Scientist: Our target is an archaeal TrmB N-terminal domain-containing protein: MSNPLGELVKALEKLSFKPSDVRIYSLLLERGGMRVSEIARELDLSARFVRDRLKVLLKRGFVRREIVEKGWVGYIYSAEKPEKVLKEFKSSILGEIERIEKMFTD

The starting antibody Fv is: VH: QVQLVQSGAEVKKPGASVKVSCKGSGYNFITHSTHWVRQAPGQRLEWIGEINLMIDETKYNQKFKGRVTLTVDISASTAYMELSSLRSEDTAVYYCARLGVTDSFDIWGQGTLVTVSS VL: DVVMTQSPLSLPVTPGEPASISCRSSQSLVSDDGYTVLNWYLQKPGQSPQLLIYGASNRDSGVPDRFSGSGSGTDFTLKISRVEAEDVGVYYCMQSFESPFTFGQGTKVEIK

How does it sit?

Colleague: It covers the target's Asp44–Ser46 loop and the following helix. H:Val101 lies against the loop, H:Met54 and H:Ile55 meet Phe49, and acidic side chains pair with Arg48 and Arg51. H: and L: mark the heavy and light chains, each numbered sequentially; unprefixed residues are the target's. All structures and binding effects here are computed, not measured, and may be mistaken.

Scientist: The first step puts threonine in place of H:Val101, which touches Asp44 and Leu45, and proline in place of L:Phe101, which touches Arg48. Does this improve or worsen binding?

Colleague: It worsens predicted binding, and no reliable pose emerges. Lost nonpolar packing at either site could be responsible.

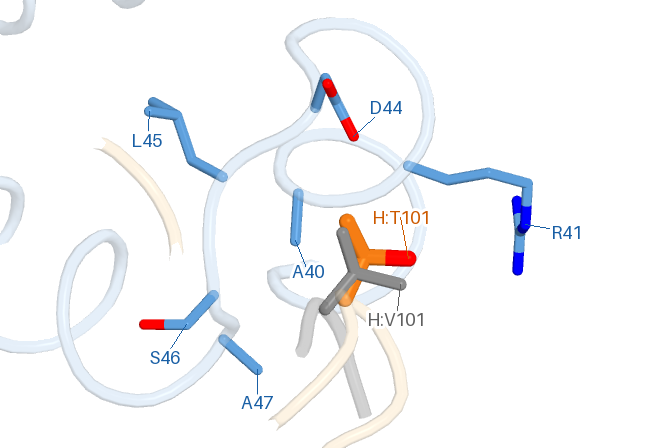
Threonine in place of H:Val101 near Asp44 and Leu45, with the old side chain gray, the new orange and target residues blue. Throughout, dashed lines are the polar contacts of just the one model drawn; the text counts only contacts that most of the models share.

Scientist: H:Glu50 forms a salt bridge with Arg48, and H:Asp103 with Arg51. Is aspartate in place of H:Glu50, with valine in place of H:Asp103, a downgrade?

Colleague: Yes, a predicted downgrade, with uncertain geometry. Aspartate may fall short of Arg48, while valine cannot reproduce H:Asp103's salt bridge or its hydrogen bonds to the Ala47 and Arg48 backbone.

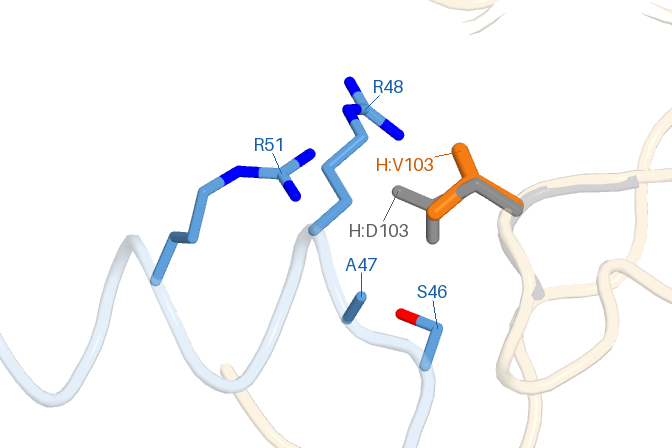
Valine in place of H:Asp103, laid onto the earlier pose near Arg48 and Arg51.

Scientist: Assess whether methionine in place of H:Thr31, which rests on Leu45, and glutamine in place of H:His35, which grazes Arg48, damage binding.

Colleague: They do; predicted binding suffers. Without a dependable pose, the cause is unclear, though methionine might crowd the loop.

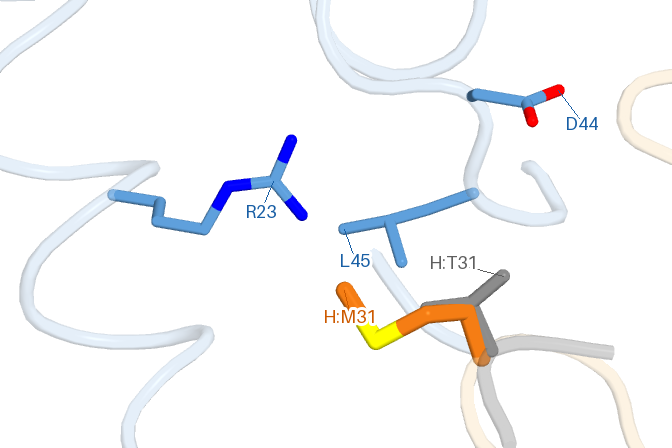
Methionine in place of H:Thr31, near Asp44 and Leu45.

Scientist: Does tryptophan in place of H:His35, beside Arg48, with glycine in place of L:Ser99, which hydrogen-bonds to that arginine, weaken the interaction?

Colleague: Yes, it is expected to weaken, and the arrangement is unresolved. Tryptophan's bulk or glycine's flexibility could disturb Arg48's surroundings.

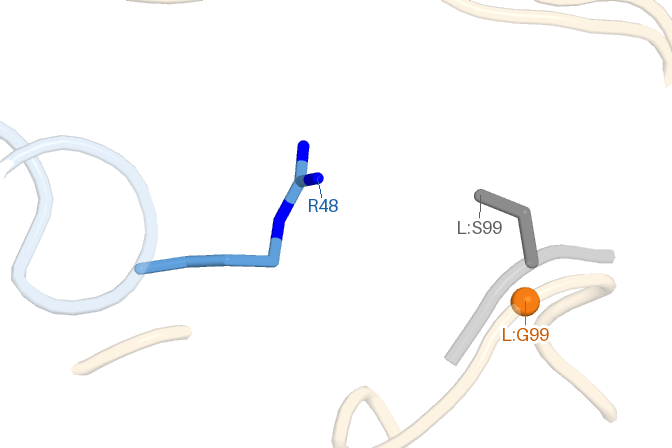
Glycine in place of L:Ser99, near Arg48.

Scientist: Take alanine in place of H:Ile55, which contacts Lys18 and Phe49, and threonine in place of L:Ser99, Arg48's hydrogen-bond partner. Does binding survive intact?

Colleague: Yes, and it is predicted to improve, so this becomes the parent sequence. H:Ala55 still meets Phe49, and its backbone hydrogen-bonds to Lys18. L:Thr99 only brushes Arg48, while L:Asp32 gains a salt bridge to Arg65. The smaller alanine may let its loop settle closer, but neither replacement is tested alone.

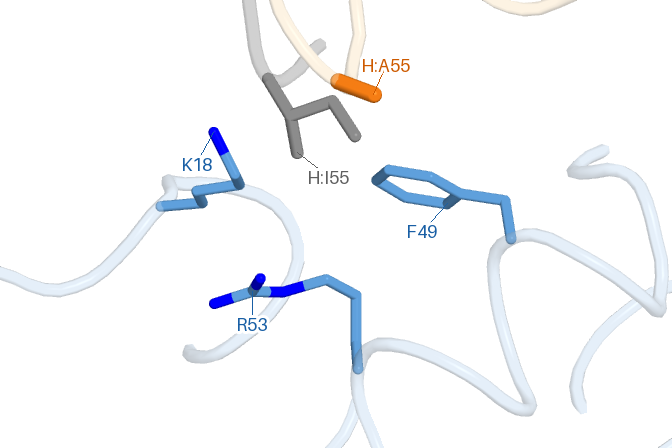
Alanine in place of H:Ile55, near Lys18 and Phe49.

Scientist: H:Met54 touches Phe49; H:Val101 touches Ala40, Asp44 and Leu45 and shares a backbone hydrogen bond with Ala47. Would tryptophan in place of H:Met54 and threonine in place of H:Val101 be worth keeping?

Colleague: No, modelled binding declines. Tryptophan adds contact with Arg48, but threonine, now against Arg41, loses Leu45 and the Ala47 bond. The Arg65 bridge also disappears. Either replacement may shift the binder on the loop.

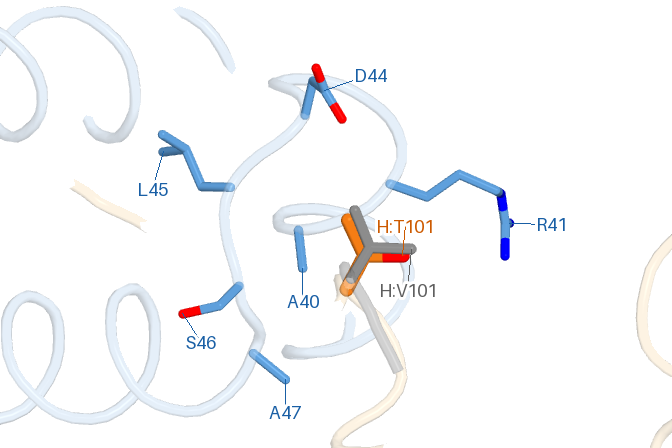
Threonine in place of H:Val101, near Ala40, Leu45 and Ala47.

Scientist: Can you tell me whether alanine in place of L:Ser31, which lies against Arg51, improves or worsens binding?

Colleague: It improves predicted binding and joins the parent sequence. Alanine keeps the Arg51 contact, while L:Asp32 switches its salt bridge from Arg65 to Lys55. The hydroxyl seems dispensable; a methyl group may better suit arginine's hydrocarbon stem.

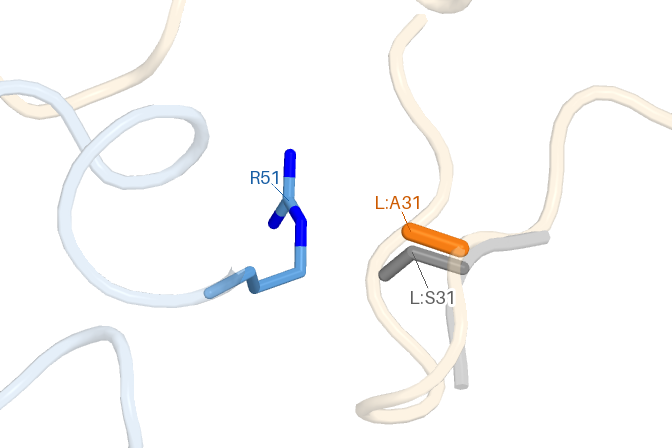
Alanine in place of L:Ser31, near Arg51.

Scientist: Consider valine in place of H:Met54, on Phe49, and tryptophan in place of H:Val101, on Ala40, Asp44 and Leu45. Should that count as a downgrade from the parent sequence?

Colleague: Yes, a computed downgrade. Valine retains Phe49. Tryptophan keeps the Ala47 bond but lies against Ser37, Ala40 and Arg41, leaving Asp44 and Leu45. That loss may outweigh a new backbone hydrogen bond between L:Asp33 and Tyr75.

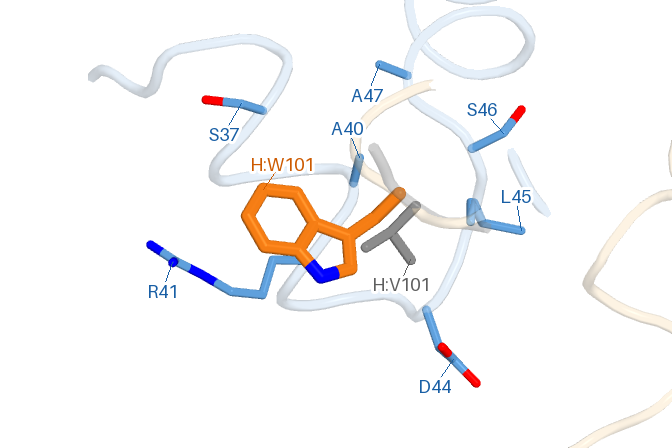
Tryptophan in place of H:Val101, near Ser37, Ala40 and Arg41.

Scientist: H:Thr31 touches Leu45 and hydrogen-bonds to Asp44's backbone; L:Asp32 pairs with Lys55. Do asparagine in place of H:Thr31 and glutamate in place of L:Asp32 weaken the interaction?

Colleague: No, it is predicted to tighten greatly, and both enter the parent sequence. Asparagine makes the same contacts as threonine, while glutamate gives up the salt bridge and merely skims Lys55, Arg65 and Tyr75. These contacts don't explain the gain.

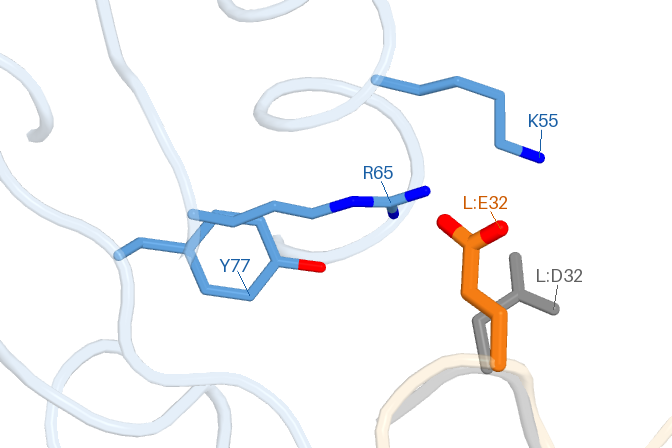
Glutamate in place of L:Asp32, near Lys55 and Arg65.

Scientist: H:Asn31 and H:Val101 both contact Asp44 and Leu45. Does binding stay intact with serine in place of H:Asn31 and threonine in place of H:Val101?

Colleague: No, it weakens in the prediction. Serine loses the Asp44 backbone bond, perhaps through shorter reach. Threonine keeps valine's contacts, but may pay a price for burying its hydroxyl.

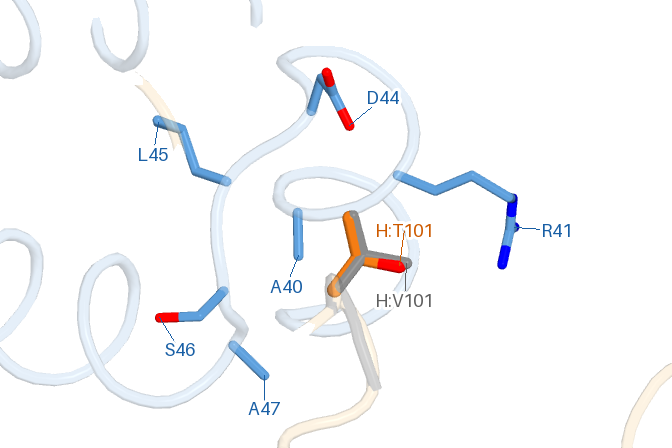
Threonine in place of H:Val101, near Arg41, Asp44 and Leu45.

Scientist: Suppose we adopt tryptophan in place of H:Val101, on the target loop, and alanine in place of L:Asp33, which touches Val36 and pairs with Arg51. Are they worth keeping?

Colleague: No, expected binding declines. Tryptophan again leaves Asp44 and Leu45. Alanine meets Tyr75 but cannot form the salt bridge, and L:Ala31 also loses Arg51. New L:Glu32 contacts with Arg51, Tyr75 and Tyr77 apparently don't compensate.

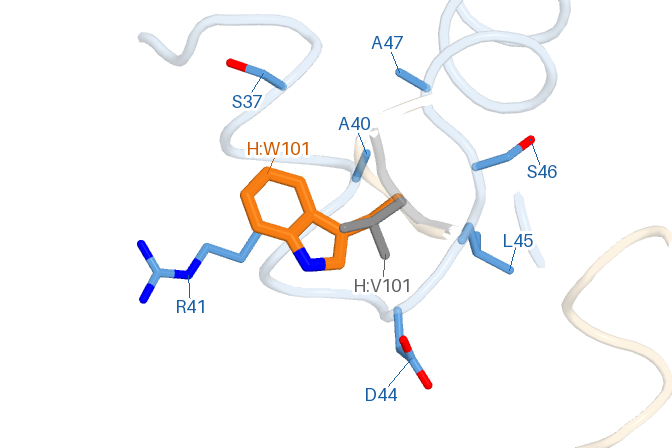
Tryptophan in place of H:Val101, near Ser37, Arg41 and Leu45.

Scientist: This step puts threonine in place of H:Asn31 and asparagine in place of H:Val101, both at Asp44 and Leu45. Assess whether it damages binding.

Colleague: It does; predicted binding suffers severely, leaving no trustworthy pose. Polar asparagine may fit valine's niche poorly, and restoring threonine may undo the earlier gain.

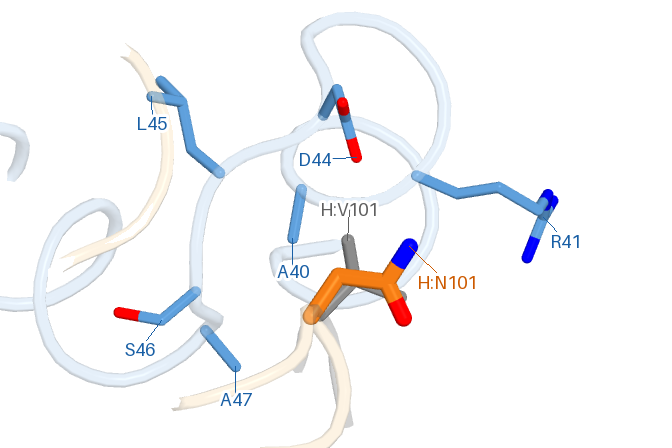
Asparagine in place of H:Val101, near Asp44 and Leu45.

Scientist: H:Asn52 grazes Phe49, and H:Ala55 rests against it. Do valine in place of H:Asn52 and methionine in place of H:Ala55 weaken the interaction?

Colleague: No, the modelled interaction is essentially unaffected, and the parent sequence stays. Valine makes no lasting contact and methionine keeps Phe49, suggesting some tolerance here.

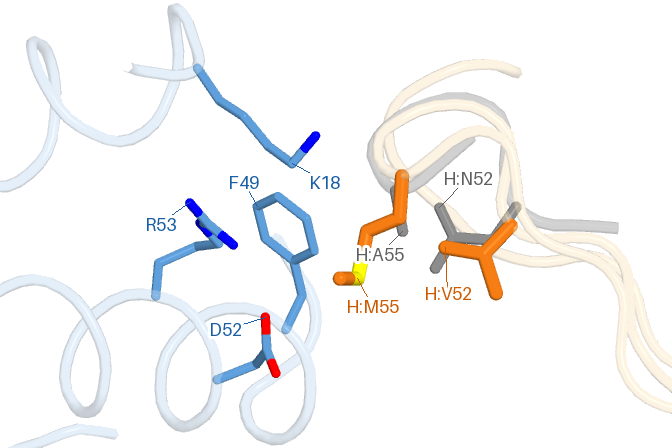
Valine in place of H:Asn52 and methionine in place of H:Ala55, near Lys18 and Phe49.

Scientist: Does binding hold up with threonine in place of H:Asn31, on Asp44 and Leu45, and isoleucine in place of H:Thr58, which has no consistent target contact?

Colleague: No, it is predicted to weaken sharply. Threonine keeps asparagine's contacts, isoleucine makes no steady ones, and L:Glu32 gains a bridge to Arg65, so the contacts offer no explanation. Both steps restoring H:Thr31 fare much worse, which implicates that position without isolating it.

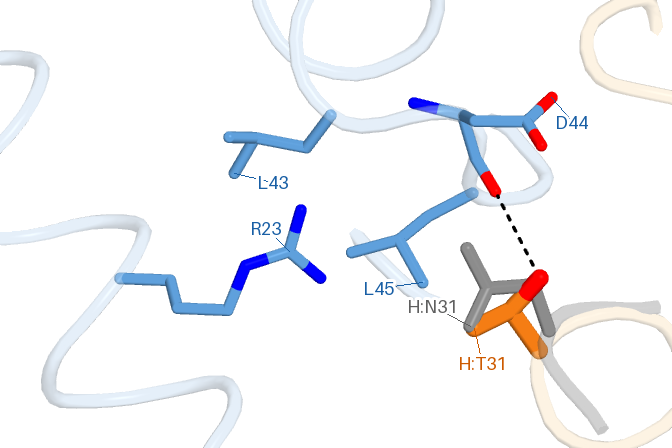
Threonine in place of H:Asn31, near Asp44 and Leu45.

Scientist: Does lysine in place of H:Asn31, with leucine in place of H:Val101, both again at Asp44 and Leu45, improve or worsen binding?

Colleague: It greatly worsens predicted binding, and the binder's placement is uncertain. Either longer side chain might crowd the loop.

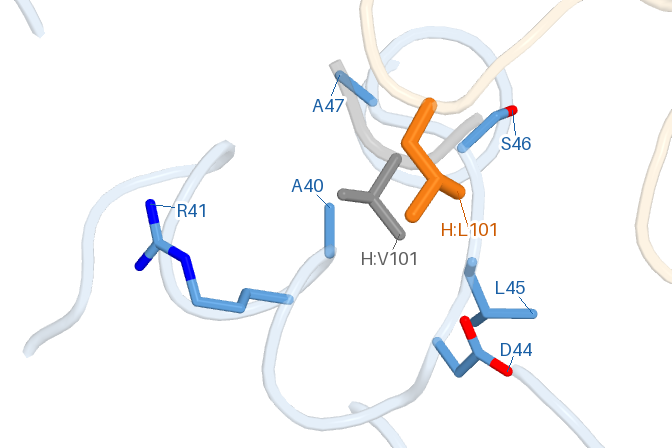
Leucine in place of H:Val101, near Asp44, Leu45 and Ala47.

Scientist: Which design comes out best overall?

Colleague: The one carrying H:Asn31, H:Ala55, L:Ala31, L:Glu32 and L:Thr99. Its predicted binding is far better than the start's, with moderate confidence in the interface.

Its sequence is: VH: QVQLVQSGAEVKKPGASVKVSCKGSGYNFINHSTHWVRQAPGQRLEWIGEINLMADETKYNQKFKGRVTLTVDISASTAYMELSSLRSEDTAVYYCARLGVTDSFDIWGQGTLVTVSS VL: DVVMTQSPLSLPVTPGEPASISCRSSQSLVAEDGYTVLNWYLQKPGQSPQLLIYGASNRDSGVPDRFSGSGSGTDFTLKISRVEAEDVGVYYCMQSFETPFTFGQGTKVEIK

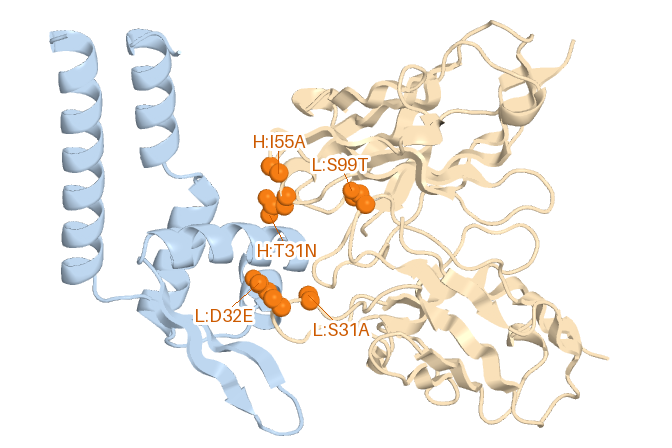
The final complex, with the target pale blue, the binder pale orange and side chains differing from the start as orange spheres.

Scientist: What does this target want from a binder?

Colleague: The predictions favor a close fit at Asp44 and Leu45: H:Asn31 and H:His32 supplying hydrogen bonds, and compact, nonpolar H:Val101 packing alongside. They favor acidic H:Glu50, H:Asp103 and L:Asp33 facing Arg48 and Arg51, aromatic L:Phe101 against Arg48, and small L:Ala31 against Arg51. Nonpolar H:Met54 and H:Ala55 cover Phe49, with some latitude at H:55.

They argue against removing those acids, exchanging H:Asn31, or making H:Val101 larger or polar. Only the L:Ala31 replacement is tested alone, so the other preferences are inferences from paired replacements and modelled contacts.